Engineer: How does a nanobody grip an exposed strand edge, with backbone groups to satisfy, beside a helix carrying both positive and negative charges? That is the problem posed by the heavy metal transport/detoxification protein from Actinomycetes.

Target: MLSSTPRTFIGSTTFTVTGMTCGHCQRAVAEEISAVDGVESVTVDPASGTVTVTADRPVDRADIAAAVDEAGYALVP

Starting nanobody: QLQLVESGGGLVQAGGSMRLSCAASRNLFFSEQGWHRQAPGKQRELVAKIEGGRLDYADSVKGRFTISRDNTKNTVYLQMNSLKVEDTAVYYCAAVSADRLSIYWGQGTQVTVSS

Computed backbone of the complex, before any changes:
Amino acid sequence: MLSSTPRTFIGSTTFTVTGMTCGHCQRAVAEEISAVDGVESVTVDPASGTVTVTADRPVDRADIAAAVDEAGYALVP
Amino acid sequence: QLQLVESGGGLVQAGGSMRLSCAASRNLFFSEQGWHRQAPGKQRELVAKIEGGRLDYADSVKGRFTISRDNTKNTVYLQMNSLKVEDTAVYYCAAVSADRLSIYWGQGTQVTVSS
């Protein structure tokens, strides 16, 4: 249940993204996430369909979900 | 761990000049390096970038700002001339890894242009 998970995170957190299977879609997701306030870096792993986000200030997980949605994809819950 | 460190920001009067620097903590090759800015209440926007030797600028800064790179120091500069009040923002250095899988940001440096 997402309600029992902290809303914000600092440091590195890895997210799984549905349907992220090509280079340009991976870049689009990374670009949207990198624009979220507090995000220091974003690294995509094409083989696993994951993205690792490093935050140097508290970042709301909902903002990551919104960025992924803006890029046309969705987080795996 | 890679860090991008901006320096050179501060307070300047309209019409003035300022130079920002962005140094990478490690000597890595980047496919893209550049500057973005975020004014209060606005979204972060691209200001200038270097990609594969090509230079790109936002229309609002063309002719006034110049991006350059010191190939020996892995340092990127933004020369800002003819500054306007609307240039007031936090300026962020950004870099994209050679394989294009990672995007890095600096912590930001405040630039304030007073009338």

Analyst: All structures and outcomes here are computed predictions, untested by experiment. Numbering is sequential along each chain, without an antibody scheme.

The binder's Leu101 and Ile103, in the CDR3 loop, and framework Trp105 make backbone hydrogen bonds with target Val44, Val42 and Glu40, respectively. Between them, Ser102 hydrogen-bonds to target Thr43, and Tyr104 rests against target Ser41. Binder Arg100 lies near target Arg27, and binder Gln107 hydrogen-bonds to target Asp56. Each variant is built on and compared with the incumbent, the best design so far.

Engineer: Is tyrosine in place of the binder's Leu101 bad news for binding?

Analyst: Yes, predicted binding suffers badly. Leucine lies against target Pro46 while its backbone pairs with Val44. With tyrosine, the binder has no reliable placement, perhaps because the larger ring disturbs that pairing.

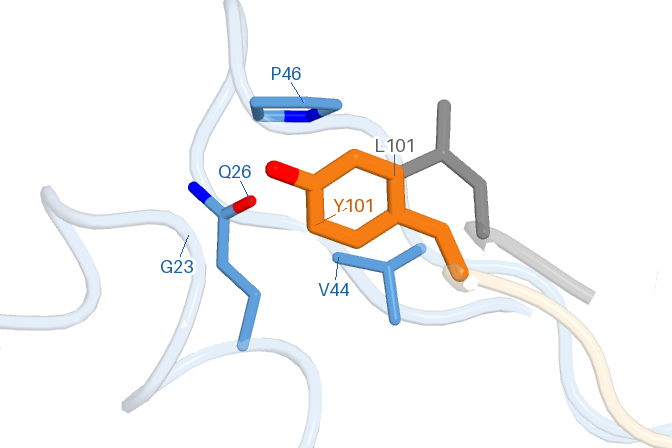
Tyrosine (orange) in place of Leu101 (gray), laid onto the earlier pose, with target Gly23, Gln26, Val44 and Pro46 in blue. These views use one predicted model apiece and draw its polar contacts as dashes; some don't hold up in repeat predictions, and the text doesn't count them.

Engineer: Does the binder bind better with tryptophan in place of Leu101?

Analyst: No, it is predicted to bind far worse. No dependable pose emerges, and the broad indole ring may not fit where leucine meets target Pro46.

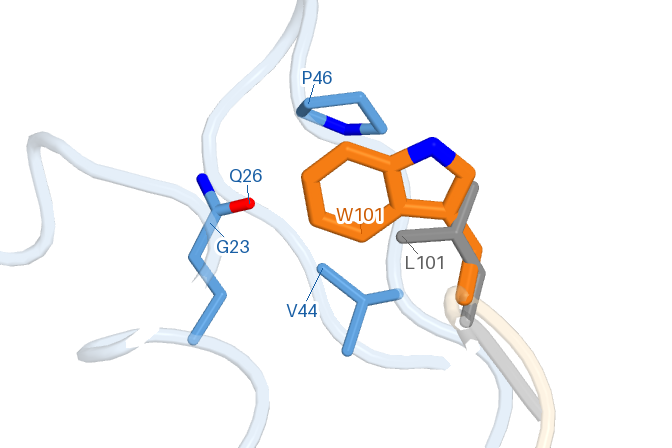
Tryptophan in place of Leu101, with target Gln26, Val44 and Pro46.

Engineer: Is arginine in place of Ile103 likely to be harmful?

Analyst: Yes, the predicted harm is large. Isoleucine nestles against Ala30, Glu31 and Ser34 on the target helix, whereas the arginine variant cannot be placed with confidence. Despite the nearby glutamate, a long charged chain probably substitutes poorly for compact nonpolar packing.

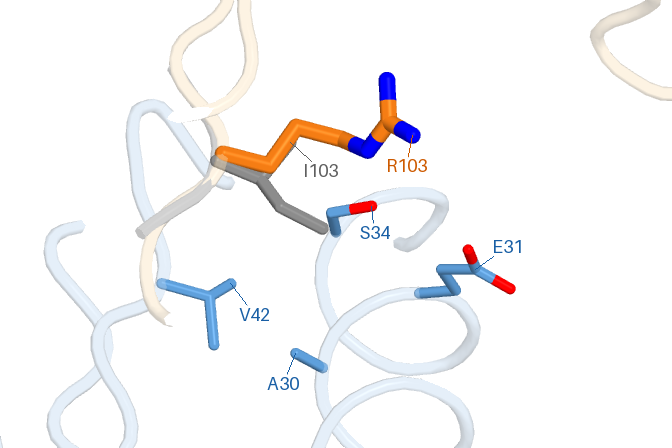
Arginine in place of Ile103, laid onto the earlier pose, with target Ala30, Glu31 and Ser34.

Engineer: Weaker or stronger: the binder with isoleucine in place of Leu101?

Analyst: Much weaker in the prediction, with an uncertain pose. Isoleucine matches leucine in size but branches closer to the backbone, so the fit against target Pro46 seems to depend on shape.

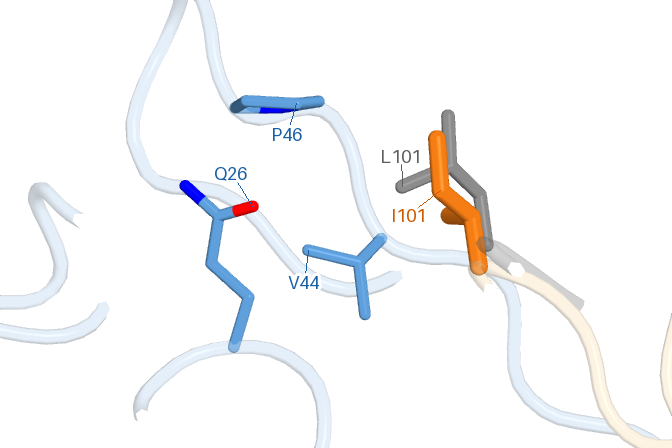
Isoleucine in place of Leu101, laid onto the earlier pose, with target Gln26, Val44 and Pro46.

Engineer: Is phenylalanine in place of Tyr104 bad news?

Analyst: No, the prediction is neutral. Either ring leans on target Ser41, suggesting that the hydroxyl adds little. Binder Val96 also gains contact with target Arg27, but the starting design remains the incumbent.

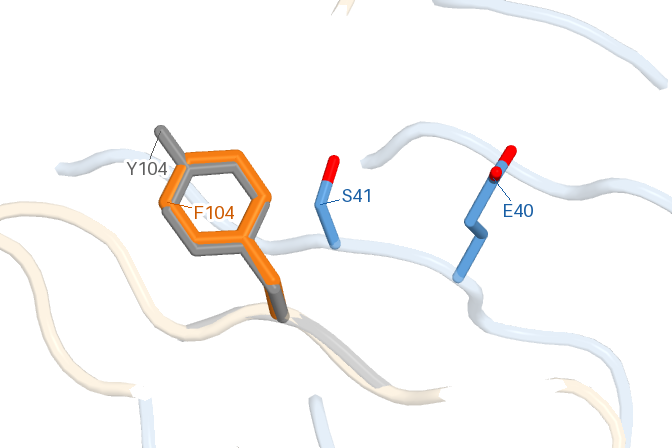
Phenylalanine in place of Tyr104, with target Glu40 and Ser41.

Engineer: Does binding improve with leucine in place of Ile103 and serine in place of Tyr104?

Analyst: No, predicted binding is worse. The original residues touch the target helix and Ser41, and the new pair yields no trustworthy pose. Altered branching, the missing ring or both could be responsible.

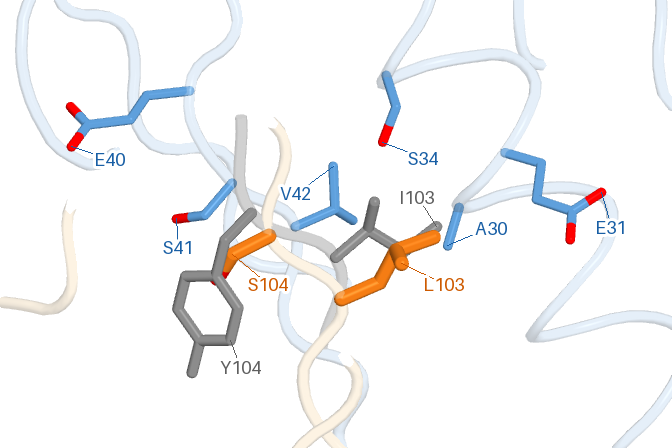
Leucine in place of Ile103 and serine in place of Tyr104, with target Ala30, Glu31, Ser34 and Ser41.

Engineer: Are phenylalanine in place of Leu101 and leucine in place of Ser102 likely to do harm together?

Analyst: Yes, they are expected to harm binding, and the pose is unresolved. One enlarges the side chain beside target Pro46, and the other removes a hydroxyl that can bond to target Thr43. Their effects cannot be separated here.

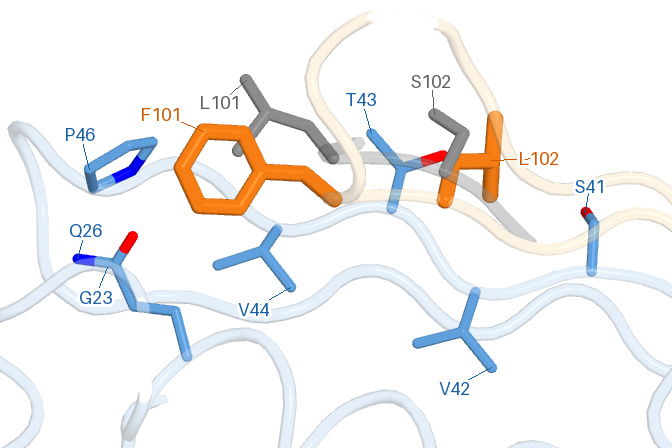
Phenylalanine in place of Leu101 and leucine in place of Ser102, laid onto the earlier pose, with target Thr43, Val44 and Pro46.

Engineer: Weaker or stronger with isoleucine in place of Ser102?

Analyst: Weaker, as modelled, and without a settled pose. Isoleucine's side chain cannot reproduce serine's hydrogen bond to target Thr43, which plausibly explains the loss.

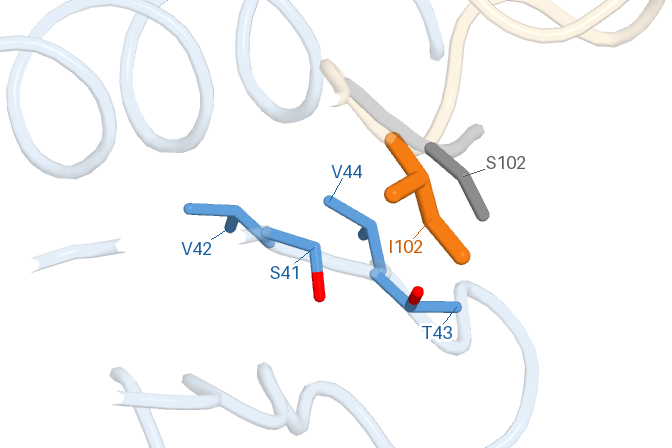
Isoleucine in place of Ser102, laid onto the earlier pose, with target Ser41 through Val44.

Engineer: Is tyrosine in place of Ser102 bad news?

Analyst: Yes, computed binding suffers greatly, and the placement is doubtful. Tyrosine has a hydroxyl too, but probably holds it too far from the backbone to meet target Thr43 as serine does.

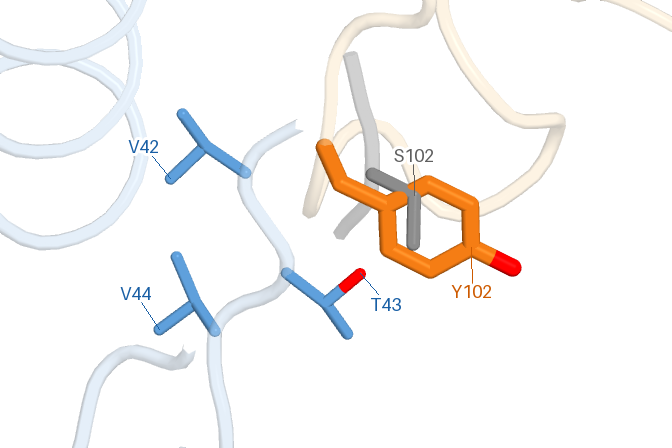
Tyrosine in place of Ser102, laid onto the earlier pose, with target Val42, Thr43 and Val44.

Engineer: Does the nanobody bind better with lysine in place of Leu101?

Analyst: No, far worse by prediction, with no convincing pose. Target Pro46 offers a nonpolar ring, which presumably suits leucine's branched tip better than a flexible chain ending in a charge.

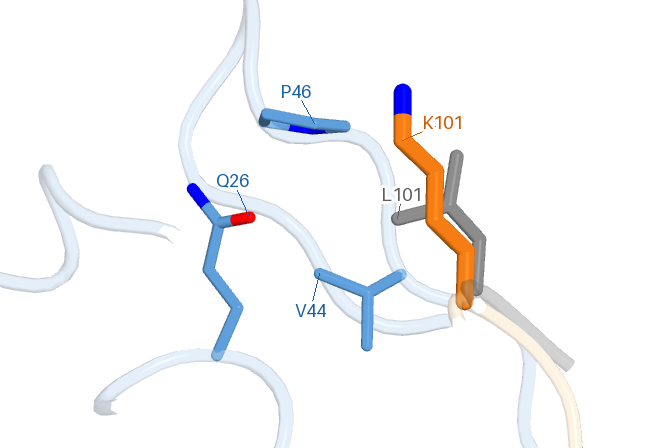
Lysine in place of Leu101, laid onto the earlier pose, with target Gln26, Val44 and Pro46.

Engineer: Is glycine in place of Arg100 likely to be harmful?

Analyst: No, it is predicted to be beneficial. This CDR3 arginine puts a positive charge near target Arg27, which glycine only grazes, and binder Val96 now settles against Arg27. Relief of repulsion is a reasonable inference, though backbone flexibility may contribute. This variant becomes the incumbent.

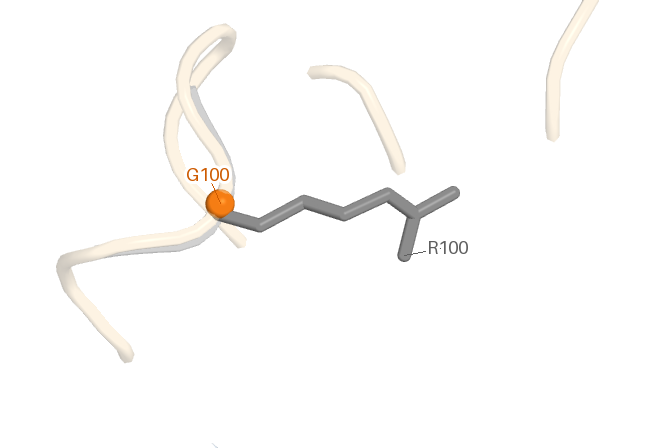
Glycine in place of Arg100, with no target residue close enough to draw.

Engineer: Weaker or stronger with glycine in place of Ser102?

Analyst: Predicted to be much weaker, with no reliable pose. Glycine has no side chain to bond with target Thr43 and may also loosen the paired backbone. Ser102 stays.

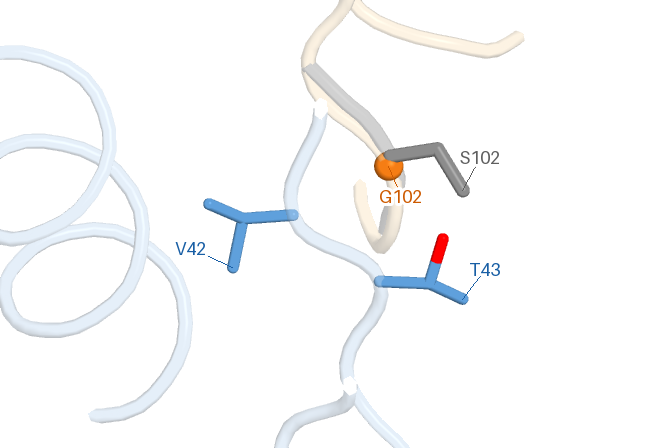
Glycine in place of Ser102, with target Val42 and Thr43.

Engineer: Is tyrosine in place of the binder's own Asp56 bad news?

Analyst: No, good news: predicted binding rises. Neither residue at this CDR2 position keeps a steady contact with the target. Binder Leu101 gains packing against target Val44, but the contacts do not explain how the replacement helps. Tyr56 joins Gly100 in the incumbent.

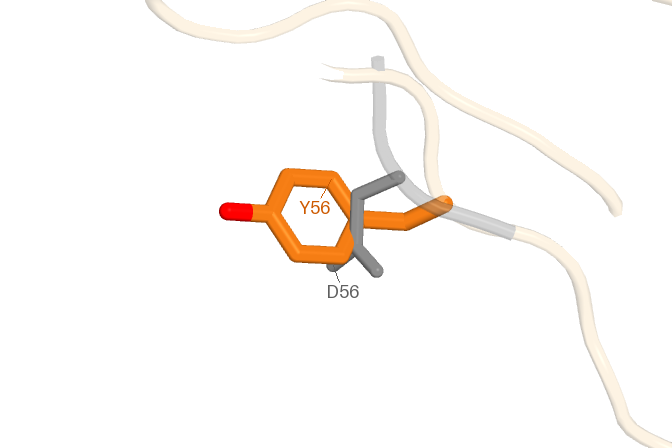
Tyrosine in place of binder Asp56, with no target residue close enough to draw.

Engineer: Does this incumbent bind better with phenylalanine in place of Tyr104?

Analyst: No, modelled binding is about the same. Both rings again rest on target Ser41, so the hydroxyl seems dispensable here too. The incumbent keeps tyrosine.

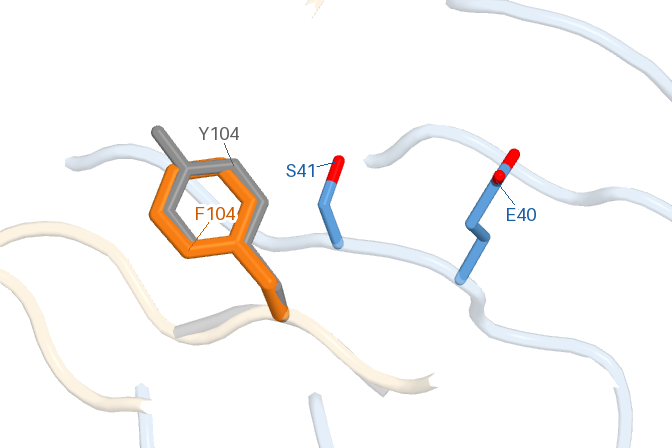
Phenylalanine in place of Tyr104, with target Glu40 and Ser41.

Engineer: Are alanine in place of Leu28 and arginine in place of Glu32, both in CDR1, likely to be harmful?

Analyst: No, the pair is expected to help. Binder Glu32 forms a salt bridge with target Arg27, while Arg32 forms one with target Glu31. Position 28 has no lasting target contact either way. Binder Leu101 gains packing with target Gln26, and Ile103 with target Val42, while Val96 loses its contact with Arg27.

Switching charge partners on the helix may seat CDR3 more snugly, but neither replacement can be credited alone. Both are carried forward.

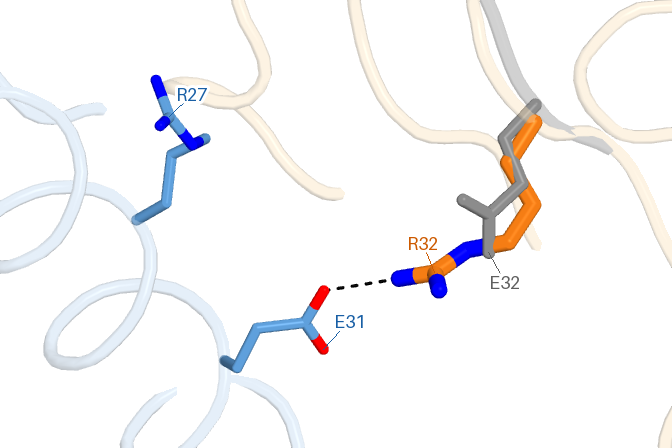
Arginine in place of Glu32, with target Arg27 and Glu31.

Engineer: Weaker or stronger with serine in place of Tyr104?

Analyst: Far weaker in the prediction, and the pose becomes uncertain. Since phenylalanine preserves the contact with target Ser41, serine probably lacks the surface that a ring provides. Tyr104 stays.

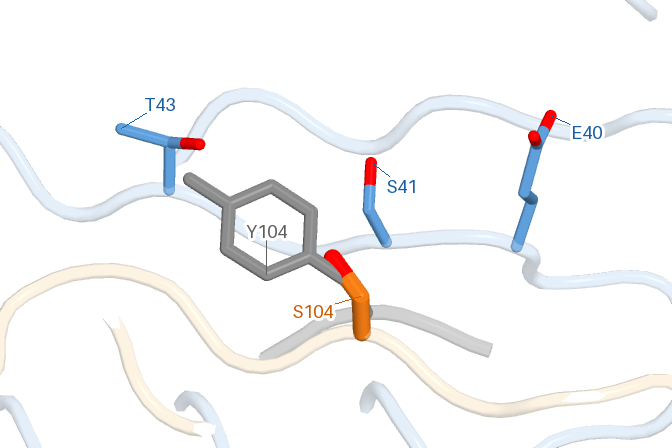
Serine in place of Tyr104, with target Glu40, Ser41 and Thr43.

Engineer: Which design ranks best overall?

Analyst: The one carrying Ala28, Arg32, Tyr56 and Gly100. It is predicted to bind far better than the start, with a confidently modelled interface.

Its sequence: QLQLVESGGGLVQAGGSMRLSCAASRNAFFSRQGWHRQAPGKQRELVAKIEGGRLYYADSVKGRFTISRDNTKNTVYLQMNSLKVEDTAVYYCAAVSADGLSIYWGQGTQVTVSS

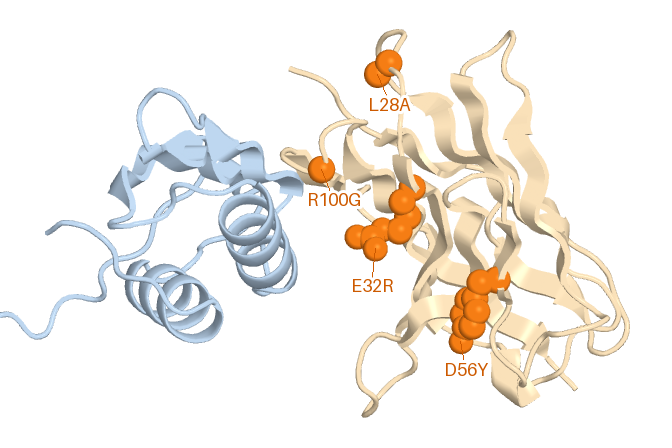
The whole final complex, with the target pale blue, the binder pale orange and side chains that differ from the start as orange spheres.

Engineer: What does this target want from a binder?

Analyst: The predictions favor backbone pairing from binder positions 101, 103 and 105 to target Val44, Val42 and Glu40, supported by closely fitted side chains. They favor leucine at 101 against target Gln26, Val44 and Pro46, serine's small hydroxyl at 102 for Thr43, isoleucine at 103 against the helix and Val42, and tyrosine or phenylalanine at 104 over Ser41. Binder Trp105 also hydrogen-bonds to the backbone of target Ser34, though no variant tests it.

Around that core, they favor glycine over arginine at 100, near target Arg27, and Arg32 bridging to target Glu31, assessed only alongside Ala28. Tyr56 helps for unclear reasons. They argue against rings, charge or different branching at 101, bulk or glycine at 102, arginine at 103, and losing the ring at 104.